An isoleucine in the loop near the C-terminus was the most distinctive residue of the site on the target, a MoaD/ThiS family protein from Leptospirillum ferrooxidans. In the starting complex, side chains from both the framework and CDR3 of a nanobody gathered around it. All structures and outcomes described here came from computed predictions of the interface, and no affinity was measured.

Target sequence: MSESEDQSPEATRSVTEEGTAPHHRVPTPIRVFNAQTGEHIEVPFQKRVSTLLLKLGLDSETVLVIQKDSLLLPGDSIDPQYEVEIRPVISGGSGS

Starting nanobody sequence: QVQLVESGGGLVQAGGSLRLSCAASGSISSTYLSGWYRQAPGKQRDFLAVITSSGRARYADSVKGRFTISRDNAKNTAYLQMNSLKVEDTAVYYCAAEPLSPRRPLYWGQGTQVTVSS

Modelled complex:
């Protein structure tokens, strides 16, 4: 007996490779706010701060990473439900 | 308005240790980081370390393993323990109270000189 759900065949569903719609296969993107540039960007899901910074081409020595008013360290996990703020560490003799 | 005052700087031989203190004139919110920075003559100000009110710390690679930041919330004071000092560590050291929220002000201390002789 066929499924009474949406008549999309189960085989068709099992080969769902669009990658843009099925949220079960594609984790939520990481939303990032770059405080130096004022930009909001999205990147593919990153579990940890260290891999996020590598993906963005940022040196962990040059930035602080903040989520939900908390400092995240390079080994910490990112909560994809909340935006990640990346701000430069203070340098250059002019703190503003 | 919060005032920060560094102390504990001075002259020390290479290989020696110093402990810097940064006393705040008022209570610093748990939403502030305490930070330490330094600036050598003719150089830009460099990041050294930051610590949260809960004690989570992050260090610049250049001082990891030699410097330790700590914070006593009850005394509104942050510390930088500096061990195995090198001539290259010679600089004016500054503490900062850095807001986690972008809407709050950043505070700096006046600086304390550390000189490491060979």
């Amino acid at each position: 007996m066929s499924e009474s759900e949406d008549q999309s065949p189960e085989a068709t569903r099992s080969v769902t490779e669009e990658g843009t719609a099925p949220h079960h296969r594609v984790p939520t993107p990481i939303r990032v706010f770059n405080a130096q540039t004022g930009e909001h960007i999205e990147v593919p899901f990153q579990k940890r701060v260290s891999t996020l910074l590598l993906k963005l081409g940022l040196d962990s020595e040059t930035v602080l990473v903040i989520q939900k008013d908390s400092l995240l360290l390079p080994g910490d996990s990112i909560d994809p439900q909340y935006e990640v703020e990346i701000r430069p560490v203070i340098s250059g003799g002019s703190g503003s | 308005q919060v005032q920060l005052v560094e102390s504990g700087g001075g002259l020390v031989q290479a290989g020696g240790s110093l402990r810097l203190s940064c006393a705040a004139s008022g209570s610093i919110s748990s939403t502030y980081l305490s930070g330490w920075y330094r600036q050598a003559p003719g150089k830009q100000r460099d990041f050294l370390a930051v610590i949260t009110s809960s004690g989570r710390a992050r260090y610049a690679d250049s001082v990891k393993g030699r410097f330790t930041i700590s914070r006593d919330n009850a005394k509104n004071t942050a510390y930088l323990q500096m061990n195995s000092l090198k001539v290259e560590d010679t600089a004016v050291y500054y503490c900062a109270a850095e807001p986690l929220s972008p809407r709050r002000p950043l505070y700096w201390g006046q600086g304390t000189q550390v000189t490491v002789s060979s």

With each chain numbered sequentially rather than by an antibody scheme, that isoleucine was target I90, and its binder partners were Y37, E98, L106 and W108. CDR3 also reached target I66, D69 and R87, while CDR2 met the stretch from target S60 to L64 and the loop bearing L71, L73 and D76. Each step modified the current lead, the best design up to that point, and was compared with it. All substitutions were in the binder.

## Step 1: R58W and P99W

Tryptophan replaced both R58 in CDR2 and P99 in CDR3. R58 had hydrogen-bonded to the backbone of target S60, E61 and V63 and rested against E61 and L64, while the P99 backbone had bonded to target R87. The pair was computed to be strongly unfavorable. No reliable binding geometry emerged. Lost hydrogen bonds or excess bulk at either position could have been responsible.

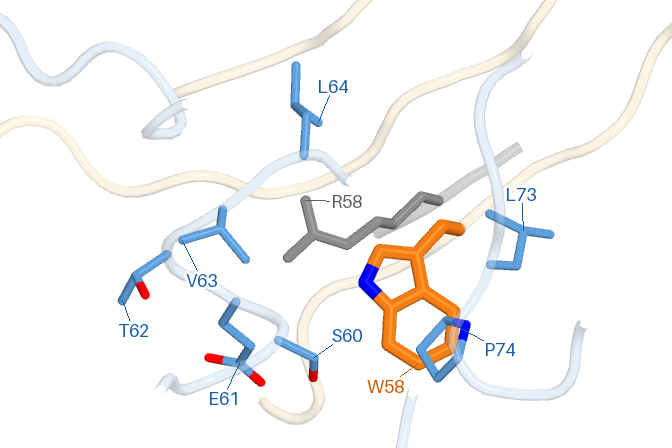
R58W near target S60, E61, V63 and L64, with the old side chain gray, the new one orange and target residues blue. In every panel, a dashed line is a polar contact in that particular model; the text counts only contacts that most of the models share.

## Step 2: A57T

A57 in CDR2, which only grazed target L73, became threonine. This substitution was computed to be unfavorable. The nanobody could no longer be placed with confidence, a result that so marginal a contact did not explain.

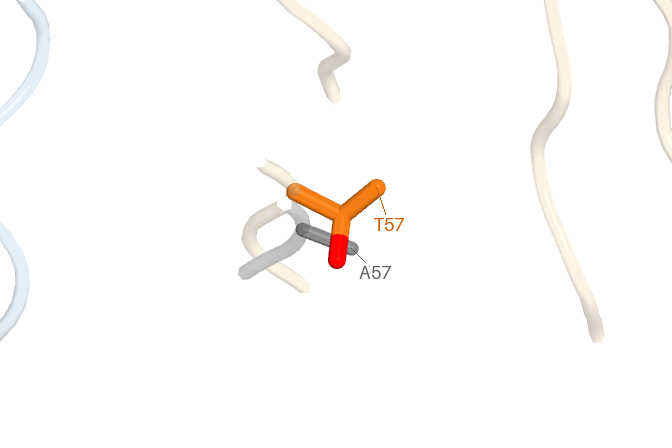
A57T, with no target residue close enough to be drawn.

## Step 3: L100Y

Tyrosine replaced L100 in CDR3, which had lain against target I66 and D69 and formed a backbone hydrogen bond to target R87. The computed effect was unfavorable. The binding mode became uncertain, perhaps because a rigid aromatic ring fitted poorly where leucine had sat.

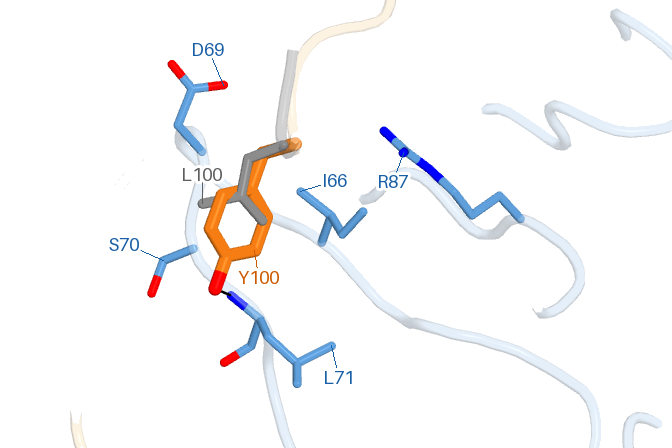
L100Y among target I66, D69, L71 and R87.

## Step 4: L100P

The same leucine, the partner of target I66, D69 and R87, was changed to proline. This was computed to be strongly unfavorable, and no dependable pose was found. Proline offers less nonpolar reach and constrains the main chain, so it may have disturbed both the packing and the backbone hydrogen bond.

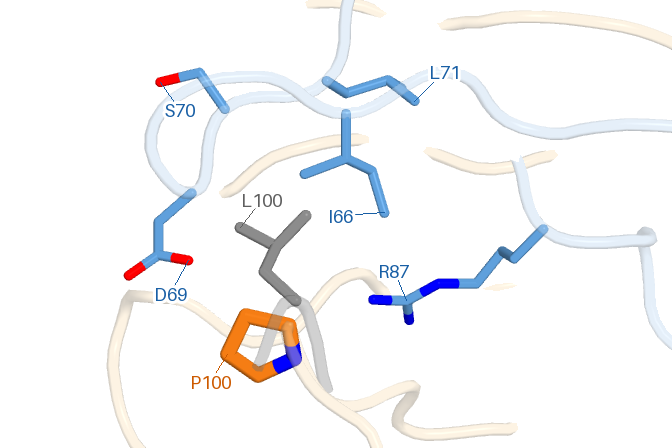
L100P laid onto the earlier design's pose, near target I66, D69 and R87.

## Step 5: T52S

Serine replaced T52 in CDR2, removing a methyl group from a residue that leaned on target L71. The change was computed to be favorable and entered the current lead. S52 made no persistent target contact, so the contacts left the gain unexplained.

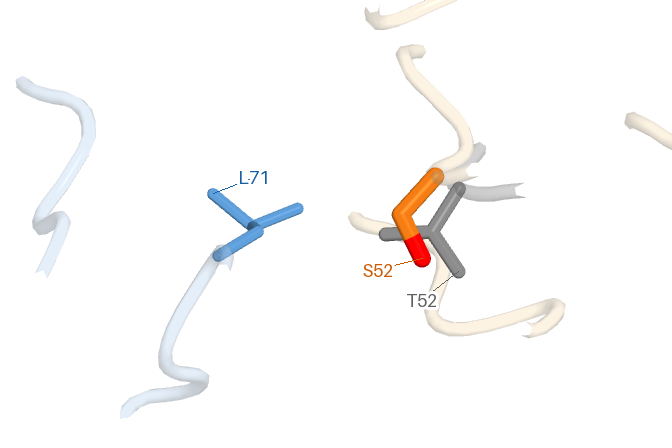
T52S beside target L71.

## Step 6: L100S and R103E

In CDR3, L100, which contacted target I66, D69 and R87, became serine, and R103, which had no regular target partner, became glutamate. Together they were computed to be unfavorable. The complex was not confidently modelled. A small polar serine might have failed to replace leucine's packing, although this step alone could not separate the substitutions.

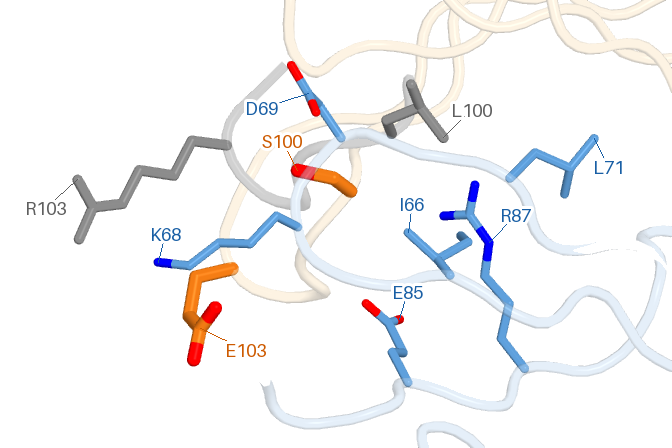
L100S and R103E with target I66, D69, E85 and R87.

## Step 7: R103E

R103, with no lasting hold on the target, was next changed to glutamate on its own. The charge reversal was computed to be favorable and joined T52S in the current lead. E103 also lacked a stable contact, and binder R56 lost a hydrogen bond to the target L71 backbone, so direct contacts did not account for the improvement. The result did implicate L100S in the preceding loss.

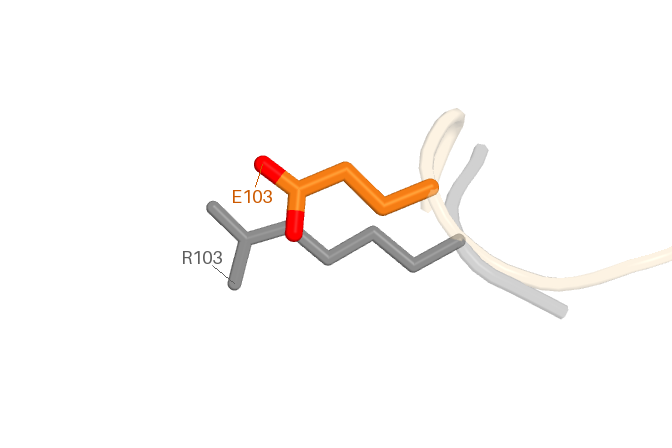
R103E, with no target residue near enough to show.

## Step 8: S101N and L106P

In CDR3, asparagine replaced S101, which brushed target R87, and proline replaced L106, which sat against target I90. The combination was computed to be unfavorable. N101 still only brushed R87, P106 had no consistent contact, and binder Q44 and R45 lost their hold on target G92. Removing leucine plausibly loosened the grip on this loop, though S101N could have contributed.

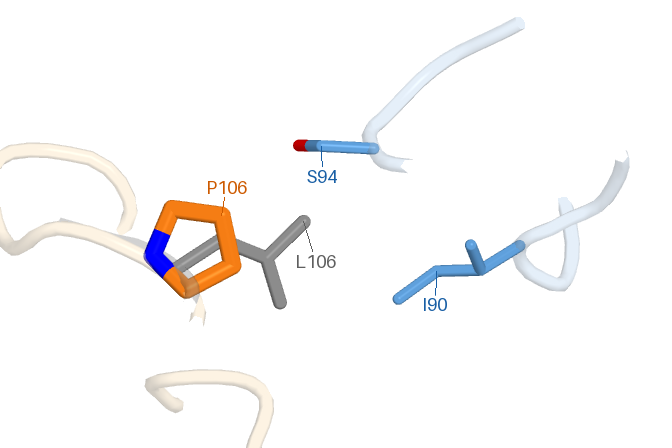
L106P near target I90 and S94.

## Step 9: L106E

L106 alone, the neighbor of target I90, was exchanged for glutamate. The outcome was computed to be strongly unfavorable. E106 merely skimmed target S91 and G92, and both the packing of binder Q44 and the backbone hydrogen bond of binder R45 with G92 disappeared. A carboxylate, which is costly to remove from water, was probably a poor partner for isoleucine.

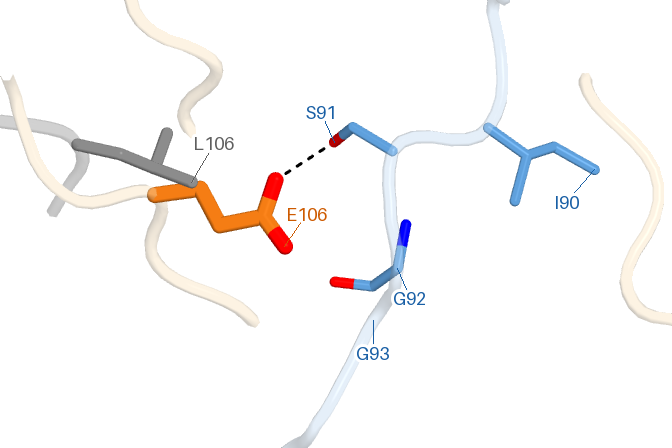
L106E alongside target I90, S91, G92 and G93.

## Step 10: T31Q and S101G

T31 in CDR1 became glutamine and S101 in CDR3 became glycine. They had made only glancing contact with target D69 and R87, respectively. This pairing was computed to be strongly unfavorable. The nanobody shifted, with Q31 settling against D69 and G101 making no steady contact. Binder E98 and L100 gained packing against R87, but L100 lost its backbone bond to that residue and its contact with target I66, and binder D61 left target E61. Glycine may have made CDR3 too flexible, or glutamine may have displaced the binder.

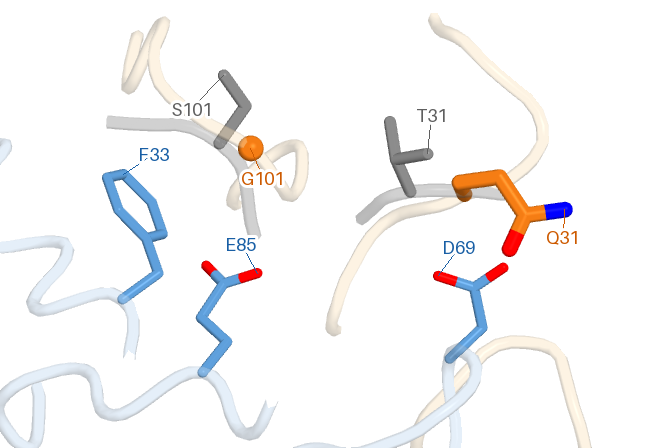
T31Q and S101G near target F33, D69 and E85, with the old binder laid onto the new pose.

## Step 11: L33A and Y59R

Alanine replaced L33 in CDR1, which rested on target L71, and arginine replaced Y59 in CDR2, which scarcely reached target E61. The computed result was unfavorable. A33 lost the L71 contact, and R59 remained peripheral. Binder E98 moved from target I90 to L64 and binder P99 gained packing against target R87, while the backbone bonds from binder R45 to target G92 and from binder L100 to R87 were lost. Reduced hydrophobic contact at position 33 was a plausible cause, but was not isolated.

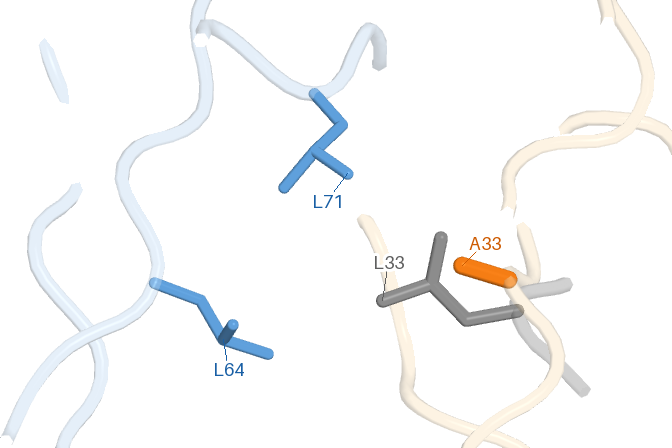
L33A with target L64 and L71.

## Step 12: P102T

P102 in CDR3, in faint contact with target E85, was changed to threonine. This was computed to be strongly unfavorable, leaving no trustworthy pose. Because the original contact was so slight, proline may have mattered mainly by holding the loop in shape.

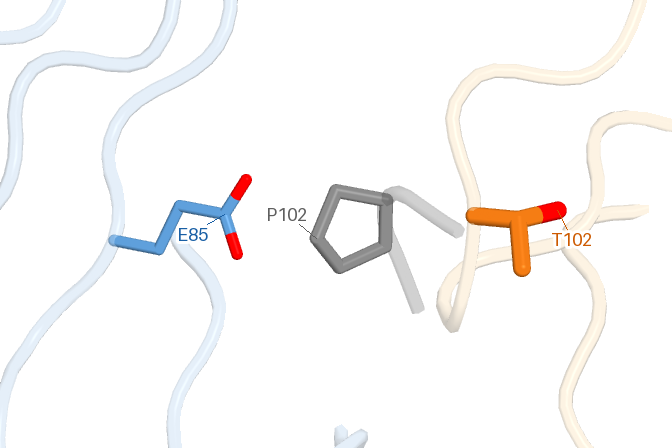
P102T beside target E85.

## Step 13: V50D and R58K

In CDR2, V50 became aspartate and R58 became lysine. Both had contacted target L64, and in the current lead R58 also met target L73 and hydrogen-bonded to the backbone of target S60 and V63. The double substitution was computed to be strongly unfavorable. No convincing arrangement of the complex was obtained. Placing a negative charge against leucine seemed the likelier problem, since lysine preserved the charge at position 58.

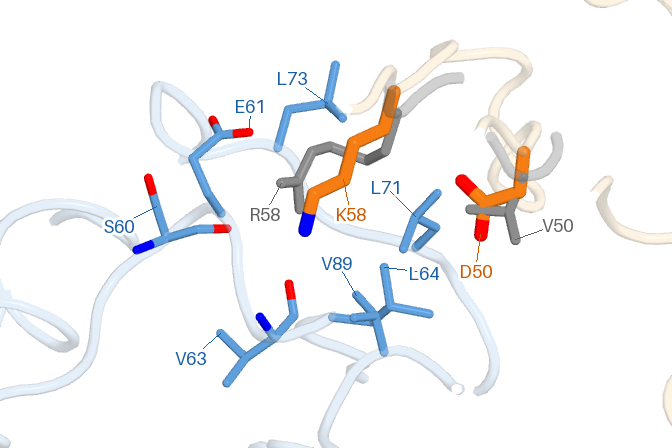
V50D and R58K laid onto the earlier design's pose, near target S60, V63, L64 and L73.

## Step 14: V50Y

Tyrosine took the place of V50, which lay against target L64. The effect was computed to be strongly unfavorable, and the binder's position was unresolved. Taken with the aspartate variant, this suggested a space suited to a compact nonpolar side chain.

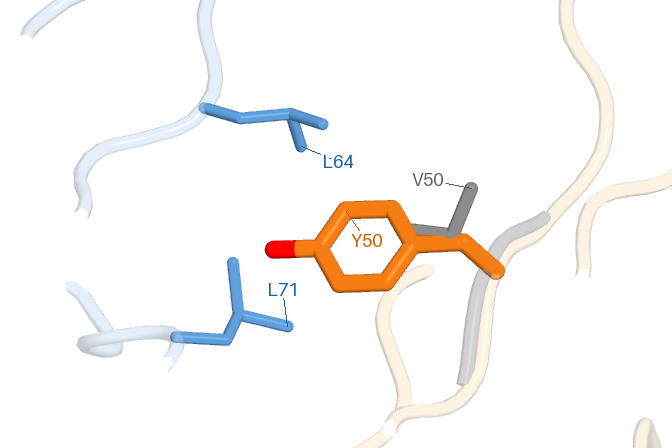
V50Y laid onto the earlier design's pose, near target L64 and L71.

## Step 15: S54Q and R58K

Glutamine replaced S54, a CDR2 residue without a stable target contact. Lysine replaced R58, which bonded to the backbone of target S60 and V63 and touched target L64 and L73. These substitutions were computed to be favorable, and both passed into the current lead. Q54 found no regular partner, while K58 kept the hydrogen bonds and the L64 contact and met target E61 instead of L73. Its amino group probably suited the backbone carbonyls near this acidic residue, though neither substitution could be credited alone. The tolerance of lysine here also pointed to V50D as the problem in step 13.

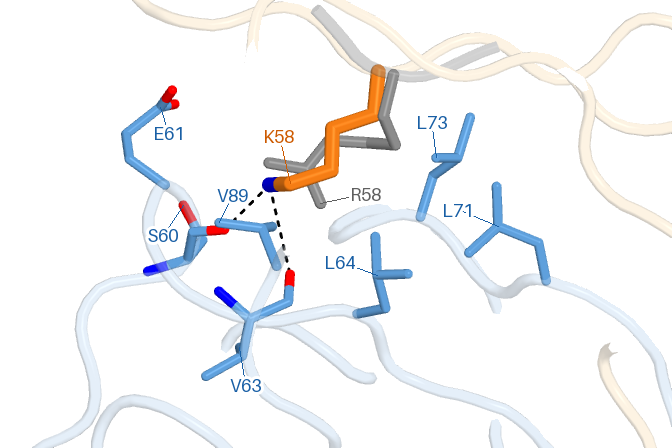
R58K among target S60, E61, V63 and L64.

## Step 16: L106E

In the updated lead, L106 still adjoined target I90 and was again replaced by glutamate. The substitution was computed to be strongly unfavorable. E106 hardly reached I90, and binder E98 lost its salt bridge to target R87, although binder D61 gained a backbone hydrogen bond to target E61. The repeated loss suggested that position 106 needed a hydrophobic side chain in either background.

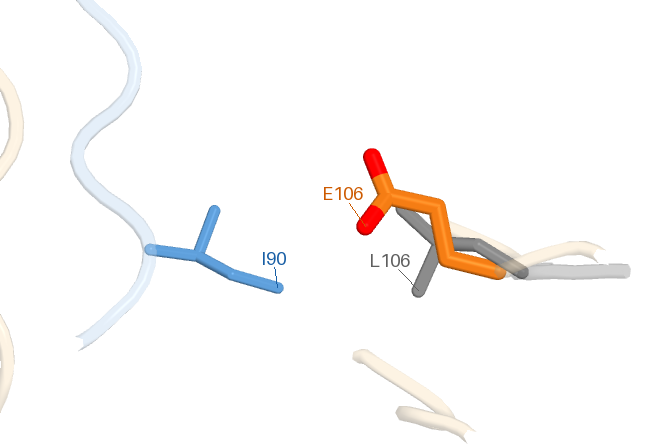
L106E beside target I90.

## Step 17: Y32L and L106E

Y32 in CDR1, which had no sustained target contact, became leucine, while L106, against target I90, became glutamate. The variant was computed to be strongly unfavorable. Neither new residue engaged the target steadily, binder L33 left target L71, and binder R45 lost its backbone bond to target G92. L106E could have explained the result by itself, so the effect of Y32L remained unknown.

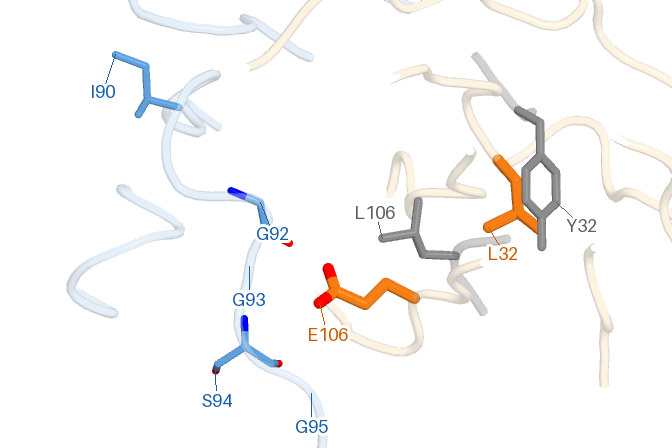
Y32L and L106E with target I90, G92, G93 and S94.

## Step 18: E98M

Methionine replaced E98 in CDR3, which formed a salt bridge with target R87 and lay against target I90. Its computed effect was unfavorable. M98 packed against R87 in a shifted pose. Binder Y37 and D61 gained hydrogen bonds to target V89 and E61, respectively, and binder R104 formed a salt bridge with target D69. However, binder L33 left target L71, and binder Q44 and R45 left target G92. The original charge pair had probably helped to position the nanobody.

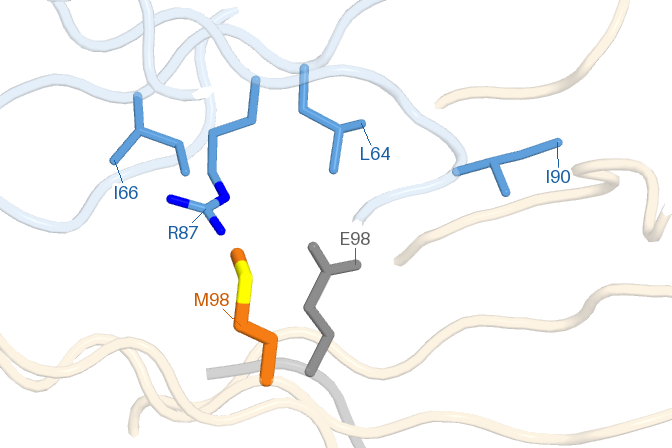
E98M among target L64, I66, R87 and I90.

## Step 19: Y59K and E98W

Y59, in marginal contact with target E61, became lysine, and E98, the partner of target R87 and I90, became tryptophan. The two were computed to be strongly unfavorable. K59 stayed marginal, and W98 lay against target L64 and R87 with no salt bridge. Binder L33 and W108 lost contact with target L71 and I90, respectively. As with methionine, neutral packing seemed a poor exchange for the charge pair, though Y59K might have shared responsibility.

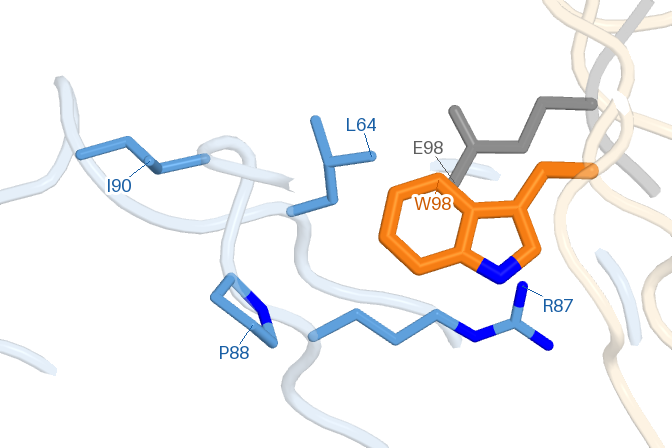
E98W near target L64, R87, P88 and I90.

## The resulting design and the target's preferences

The best design came from step 15 and carried T52S, S54Q, R58K and R103E. It was computed to be far more favorable than the starting nanobody, with moderate confidence in its predicted interface.

Final sequence: QVQLVESGGGLVQAGGSLRLSCAASGSISSTYLSGWYRQAPGKQRDFLAVISSQGRAKYADSVKGRFTISRDNAKNTAYLQMNSLKVEDTAVYYCAAEPLSPERPLYWGQGTQVTVSS

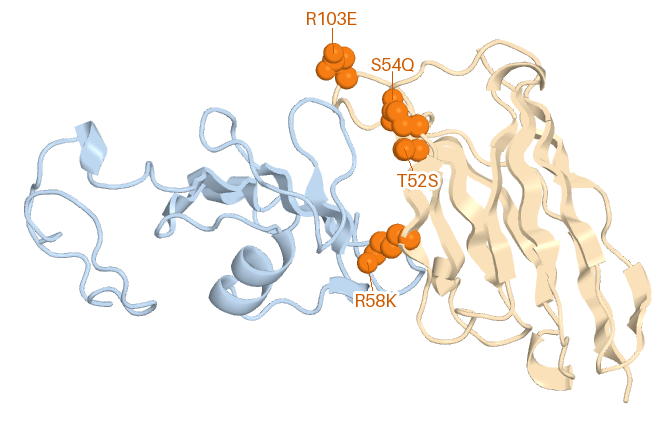
The whole final complex, with the target pale blue, the binder pale orange and side chains differing from the start as orange spheres.

The predictions favored a largely hydrophobic surround for target I90, supplied by binder Y37, L106 and W108. Beside it, binder F47 covered target V89, and binder Q44 and R45 held the target backbone around G92. Of these binder positions, only 106 was varied. Elsewhere, aliphatic side chains appeared to suit the site, with binder V50 against target L64, binder L100 against target I66 and, less certainly, binder L33 against target L71.

Among polar contacts, the predictions favored glutamate at binder position 98 opposite target R87, which also received backbone bonds from binder P99 and L100. They favored lysine or arginine at binder position 58 for the backbone of target S60 and V63. Untested salt bridges joined binder R56 and K64 to target D76 and E61, respectively.

The predictions argued against glutamate at binder position 106, bulk or negative charge at 50, neutral replacements at 98, and replacement of L100 or P102. The favored substitutions were conservative or lay outside the steady contacts, leaving the hydrophobic core of the interface in place.